# Mutating a minibinder against an archaeal MoaD/ThiS family protein

The target was an archaeal protein of the MoaD/ThiS family, and the binder was a helical miniprotein of 91 residues.

Target sequence: MLVKVRAFAQFREILGKEMDMNIPEGSTVLSLLRSIGASSPAFREQAFAGSGGPNDYILLMINRKRIDPLNDLSILLNEGDELAIFPPVAGG

Starting binder: MSPAERIVERFARAIREGRADLAEILIRLALKDPGVPLEEFETKAEDAAFEVYQEAVRAGDERTVRSAIEALQILLDSDVQGAIERARAAQ

Predicted starting complex, target first:
């Protein structure tokens, strides 16, 4: 199935502004993020915690609606979904 | 300063003031103004809203965090994105 990934700020520099990804049916938000991280170490370094889960400070949206990076990663993706990914806020 | 930059400056200020309603008005005005290059506006508005988001998170300013997220969601809205796509196709 085909999904669109829009990347912002530092992720735009790392991944490009927008990319279409062909992923298996039944893919989740988490499996998509891991697939991007497998092909981009710079993305993986910023988007994931040392334990292998996503960094809880990233901002994620599916189809223009914010999702919780801790609780919503099991959401199944559908054909034509658009994921927006923003980098975590550095130390504060 | 370009026409896009002038609107983006006002848009970012509205977000910092907790005025997501004003930020939306400014987006809608930019979409209707033929003097505003919409691809430039889109990129600069997205970056500005995310910069305000980061500043607000660091400051613990929950009101501004909320307005920045709302502004980003408006920029990603299908009718806003549709207007930008139509302008791009016409060029």
């Amino acid at each position: 199935m085909l999904v669109k990934v829009r990347a912002f700020a530092q992720f735009r520099e790392i991944l490009g502004k927008e990319m279409d990804m062909n992923i298996p049916e039944g893919s989740t938000v988490l499996s998509l993020l891991r697939s991007i991280g497998a092909s981009s170490p710079a993305f993986r370094e910023q988007a994931f915690a040392g334990s292998g889960g996503p960094n809880d400070y990233i901002l994620l949206m599916i189809n223009r609606k914010r999702i919780d990076p801790l609780n919503d990663l099991s959401i199944l993706l559908n054909e034509g979904d658009e994921l927006a990914i923003f980098p975590p806020v550095a130390g504060g | 300063m370009s026409p896009a930059e002038r609107i983006v400056e006002r848009f970012a200020r509205a977000i910092r003031e907790g005025r997501a309603d004003l930020a939306e008005i400014l987006i809608r005005l930019a979409l209707k103004d033929p003097g505003v290059p919409l691809e430039e506006f889109e990129t600069k508005a997205e970056d500005a809203a995310f910069e305000v988001y980061q500043e607000a998170v660091r400051a613990g300013d929950e009101r501004t965090v909320r307005s920045a997220i709302e502004a980003l969601q408006i920029l990603l809205d299908s009718d806003v994105q549709g207007a930008i796509e139509r302008a791009r196709a016409a060029q």

All structures and binding effects described here come from computation, not from experiment.

From the binder's helix 3, F50 lay against target A9, F86 and P87, Y53 against L59 and V89, V57 against V89, and E46 against F8. Binder E42 and D47 formed salt bridges with target K17 and R12, respectively.

From helix 4, binder I69 met target R66, L72 met F86, and L76 met F8 and R64. Binder Q73 rested on target M61 and hydrogen-bonded to the R64 backbone. In helix 5, binder Q81 hydrogen-bonded to target R6, while binder R88 sat near the similarly charged target K17.

Each mutant was compared with the parent sequence, meaning the best design up to that point. All mutations were in the binder.

## 1. E46T, I69L and L76A

This mutant was predicted to impair binding. Binder T46 still met target F8, and L69 added target L59, but A76 lost F8 and R64 and only grazed M61 and A84. Binder Q81 also lost its hydrogen bond to target R6. Shortening residue 76 plausibly hurt, although its effect was not isolated.

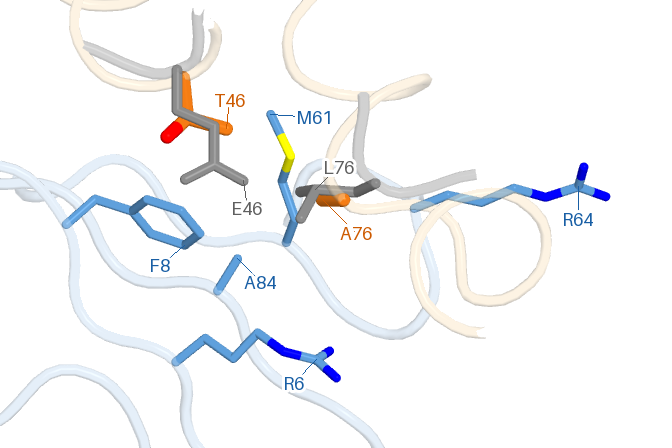
L76A and E46T near target R6, F8, M61, R64 and A84, with old side chains gray, new ones orange and target residues blue. These views use one predicted model apiece and draw its polar contacts as dashes; a bond that most other predictions lack is treated as absent in the text.

## 2. E42P, E46A and F50L

Predicted affinity decreased sharply, and no reliable bound structure emerged. The mutations removed the acid paired with target K17, a side chain resting on target F8, and the ring against target F86. Proline can also disrupt a helix, so several causes were possible.

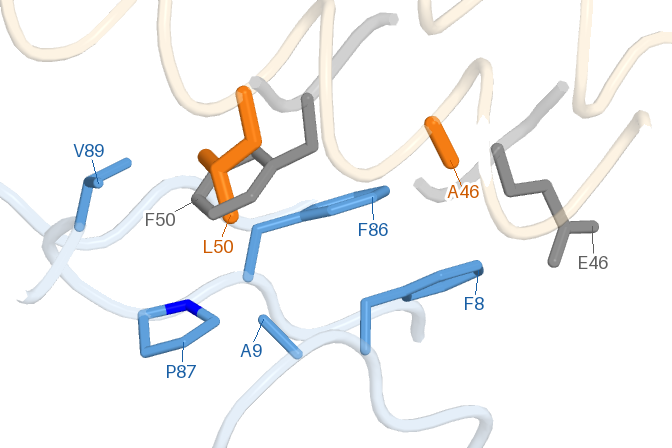
F50L and E46A with target F8, A9, F86, P87 and V89.

## 3. S78A

Predicted binding was essentially unchanged. Serine and alanine both only brushed target R64, suggesting that the hydroxyl contributed little.

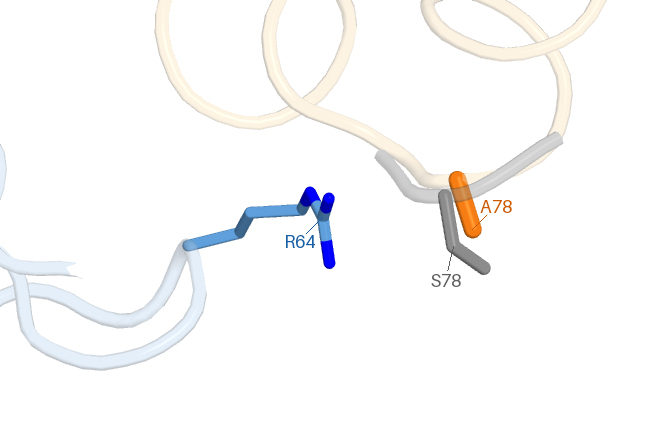
S78A beside target R64.

## 4. F50L

This mutation alone was computed to be highly unfavorable, leaving the binder without a dependable placement. Leucine is hydrophobic too, but probably could not replace the broad, flat ring against target A9, F86 and P87.

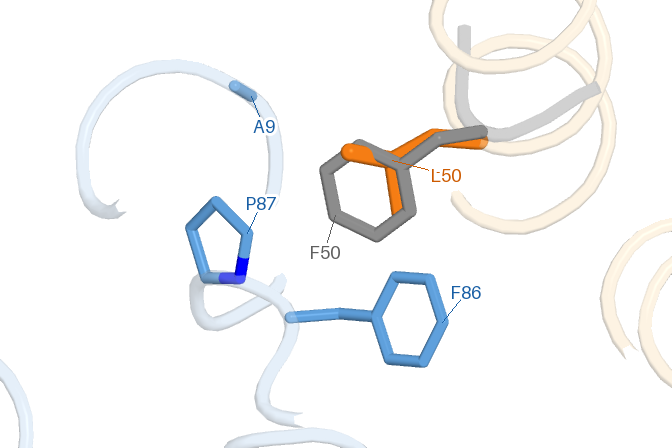
F50L with target A9, F86 and P87.

## 5. E46K, Y53R and Q73V

These mutations were predicted to impair binding severely, and no credible complex formed. They reversed a charge beside target F8, put a charge by hydrophobic target L59 and V89, and removed the amide bonded to the target R64 backbone. Any of these could have contributed.

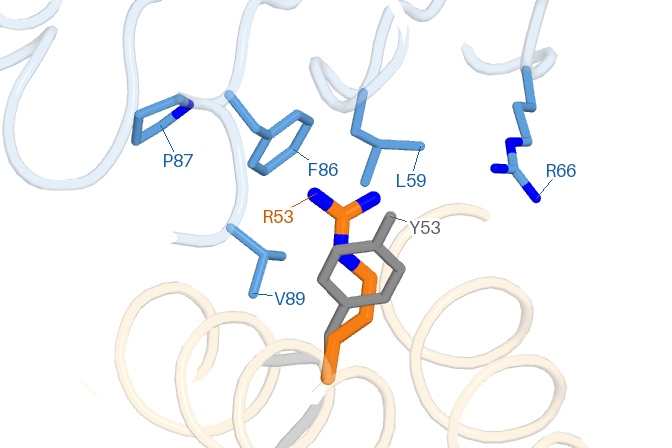
Y53R, laid onto the parent's pose, with target L59, R66, F86, P87 and V89.

## 6. A20K, K44R and Q54A

Predicted affinity increased, and this mutant became the parent sequence. Binder positions 20 and 44 had no lasting target contact before or after. Where Q54 had only skimmed target V89, A54 nestled against it, and binder F50 now reached V89 too. A small nonpolar side chain may have allowed a closer fit, but Q54A was never tested alone.

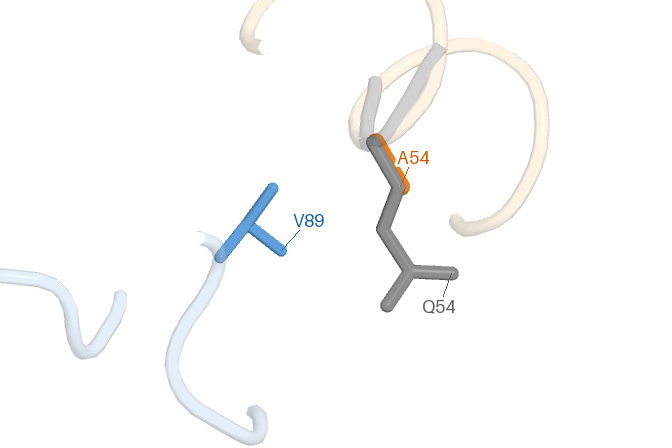
Q54A beside target V89.

## 7. S67A

This mutation was computed to be about neutral. Neither side chain made sustained contact with the target, and the parent sequence was retained.

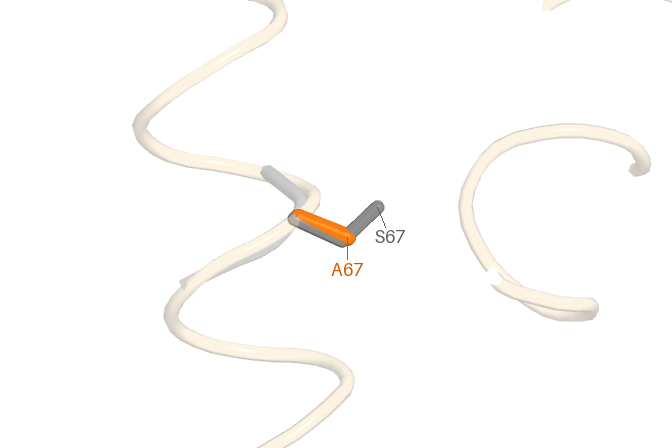
S67A, with no target residue close enough to draw.

## 8. E42F, A54Y and L72I

Predicted affinity fell steeply. In the new parent sequence, E42 formed salt bridges with target R6 and K17. F42 lost both, though binder E39 took up K17. Binder Y54 still met target V89, and I72 added target M61 to its F86 contact. Lost charge pairing or awkward bulk may have outweighed the gains.

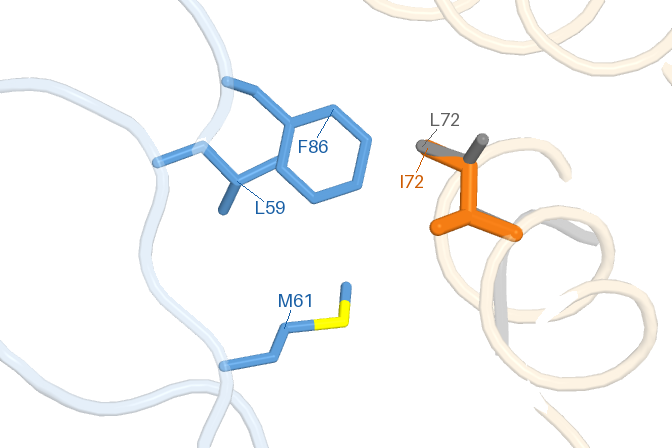
L72I with target L59, M61 and F86.

## 9. E42F, E46D and E55R

The combination was computed to be strongly unfavorable, with no trustworthy binding arrangement. It again removed the acid at binder position 42 and shortened E46, which in this parent touched target F8 and paired with R6. Binder E55 had no stable target contact, so the other mutations were likelier causes.

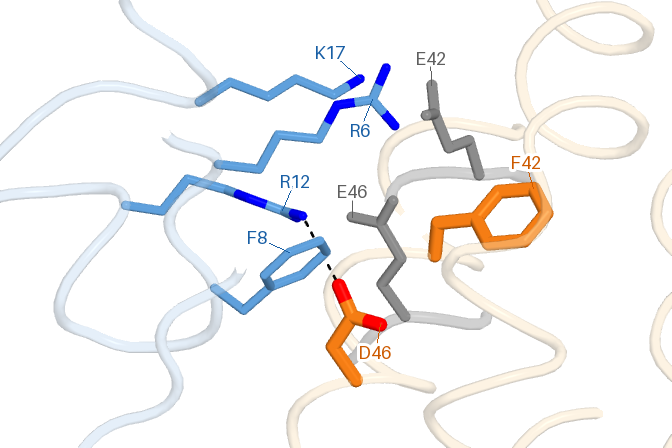
E46D and E42F with target R6, F8, R12 and K17.

## 10. F50L, A54K and Q81S

This mutant was predicted to impair binding greatly, and its position on the target was uncertain. F50L had already done as much alone, so little could be learned about placing lysine by target V89 or shortening the side chain bonded to target R6.

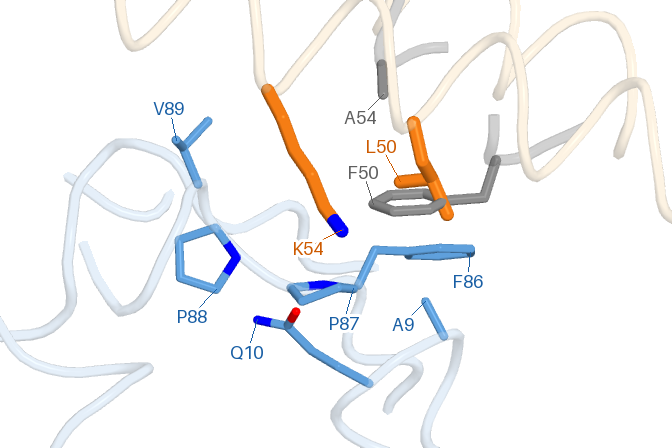
F50L and A54K with target A9, Q10, F86, P87, P88 and V89.

## 11. L72R

Predicted affinity dropped drastically, and no convincing complex remained. Binder L72 had rested on target F86, a nonpolar setting that probably could not accommodate a long, charged side chain.

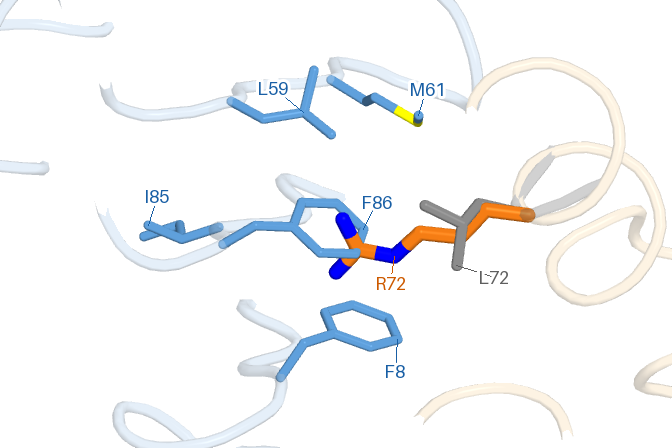
L72R, laid onto the parent's pose, with target F8, L59, M61, I85 and F86.

## 12. F50W

Tryptophan was computed to be unfavorable, though less so than leucine had been. It kept the contacts with target A9, F86, P87 and V89, so these did not explain the decline. Perhaps the larger ring fitted less comfortably.

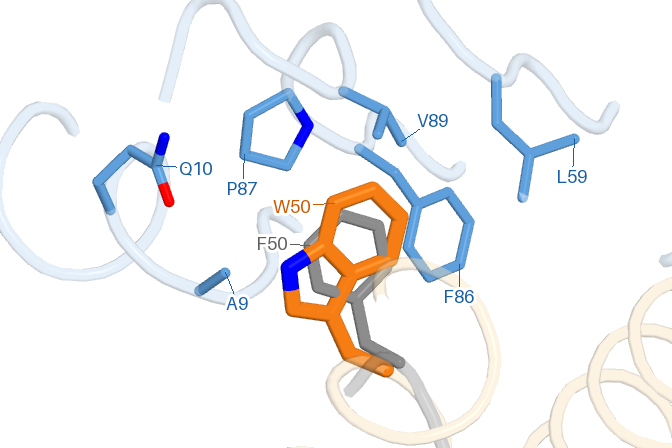
F50W with target A9, Q10, L59, F86, P87 and V89.

## 13. F50M

Methionine was predicted to impair binding substantially. It held target F86 and P87 but lost A9 and V89. Together with the leucine and tryptophan results, this suggested a site suited to an aromatic ring of phenylalanine's size.

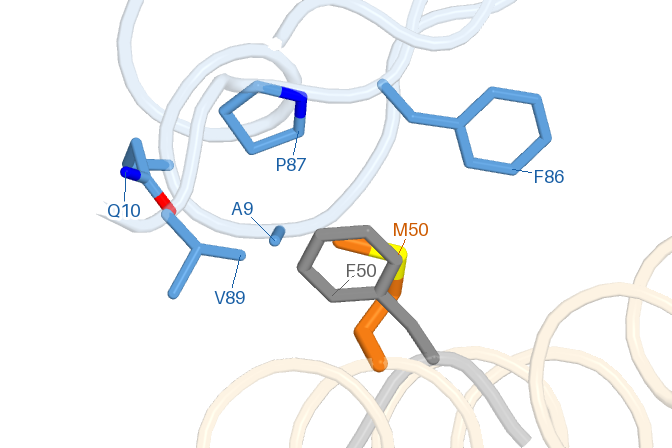
F50M with target A9, Q10, F86, P87 and V89.

## 14. F50L, Y53F and A54T

Predicted affinity decreased heavily, with no well-defined bound structure. All the mutated residues had touched target V89. F50L could account for the result, obscuring the effects of removing the hydroxyl at binder position 53 and adding a branched side chain at 54.

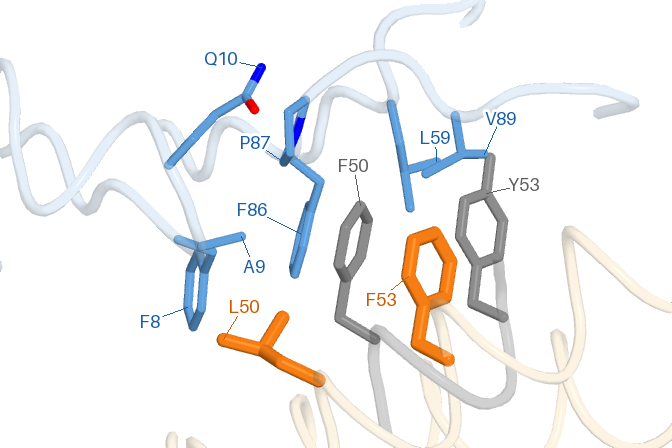
F50L and Y53F with target F8, A9, Q10, L59, F86, P87 and V89.

## 15. L72H

Histidine was computed to be very unfavorable, and the binder could not be placed reliably. As with arginine, the likely problem was a polar group where leucine had covered target F86.

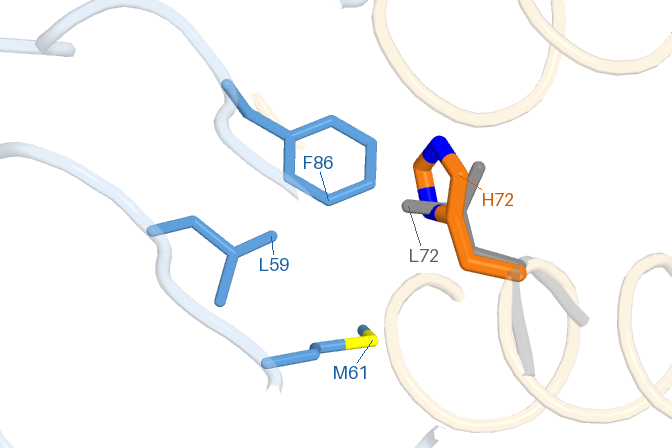
L72H, laid onto the parent's pose, with target L59, M61 and F86.

## 16. L72M, L76W and Q81F

Predicted affinity showed a large decrease. Binder M72 kept target F86 and added L59. Binder W76 kept target R6 and R64 and gained M61, E82 and A84, but left F8, while binder D77 gained a salt bridge with target R64. Binder F81 lost the hydrogen bond to target R6. The new contacts apparently did not compensate, although no single mutation could be blamed.

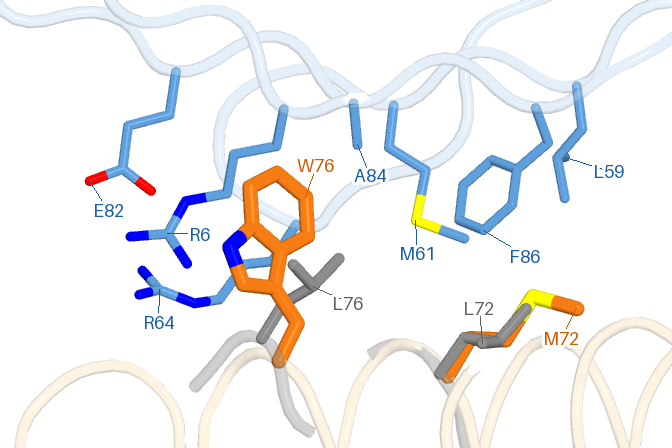
L76W and L72M with target R6, L59, M61, R64, E82, A84 and F86.

## 17. S78P

Proline was predicted to improve binding, and this mutant became the parent sequence. P78 settled against target R64, which serine had only grazed. Since alanine had made no difference in an earlier parent, the benefit probably came from proline's ring, through added contact or a stiffer backbone.

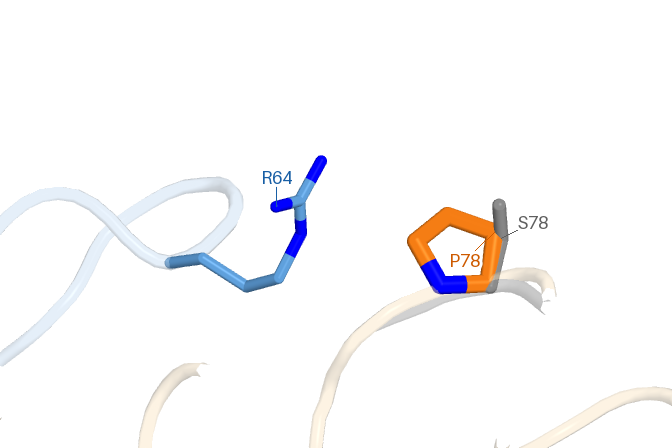
S78P beside target R64.

## 18. E46L

This mutation was computed to be strongly unfavorable and was not kept. Both side chains lay against target F8, so the contacts offered no explanation. Glutamate's charge may have suited this basic region, although its salt bridge with target R6 was absent from this parent's structure.

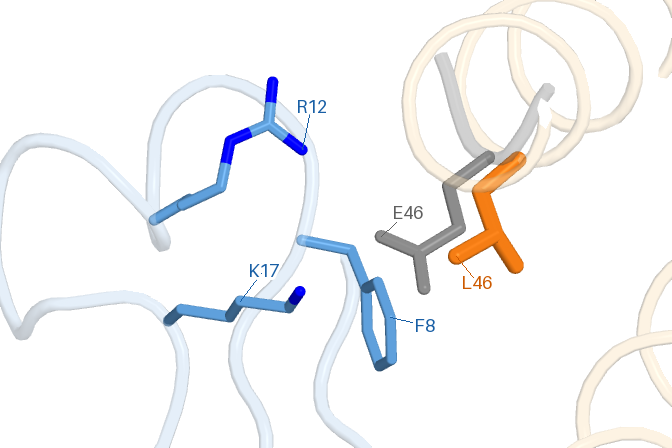
E46L with target F8, R12 and K17.

## The final design

The best design was mutant 17, carrying A20K, K44R, Q54A and S78P. Its predicted binding was far better than the starting design's, and its interface was modelled with confidence.

Final binder: MSPAERIVERFARAIREGRKDLAEILIRLALKDPGVPLEEFETRAEDAAFEVYAEAVRAGDERTVRSAIEALQILLDPDVQGAIERARAAQ

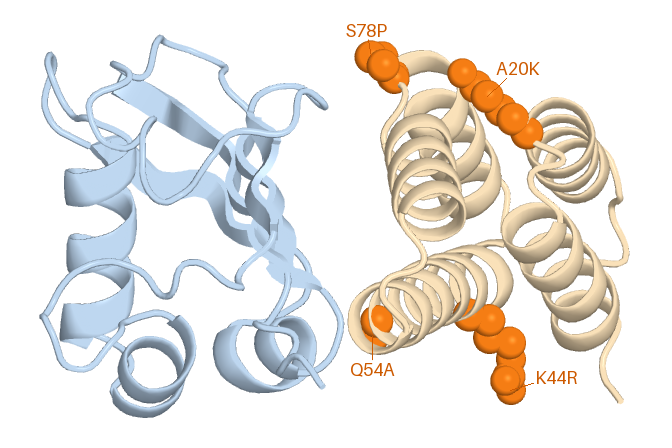
The final complex, with the target pale blue, the binder pale orange and side chains that differ from the start as orange spheres.

## What the predictions favored

The predictions favored a closely fitted hydrophobic center: phenylalanine at binder position 50 against target A9, F86, P87 and V89, and leucine at 72 against target F86. Binder Y53, A54 and V57 surrounded target V89, while binder I69 and L76 extended the nonpolar contact, though none of these was tested individually.

Around that center, they favored glutamate at binder position 46 and proline at 78, beside target R64. The best design also kept binder acids E42 and D47 opposite target K17 and R12, and binder glutamines Q73 and Q81 hydrogen-bonded to the target R64 backbone and R6. The evidence for these came from structures or combined mutations.

The predictions argued against leucine, methionine or tryptophan at binder position 50, arginine or histidine at 72, and leucine at 46. On this target, hydrophobicity and extra contact seemed to matter less than matching each site's shape and charge.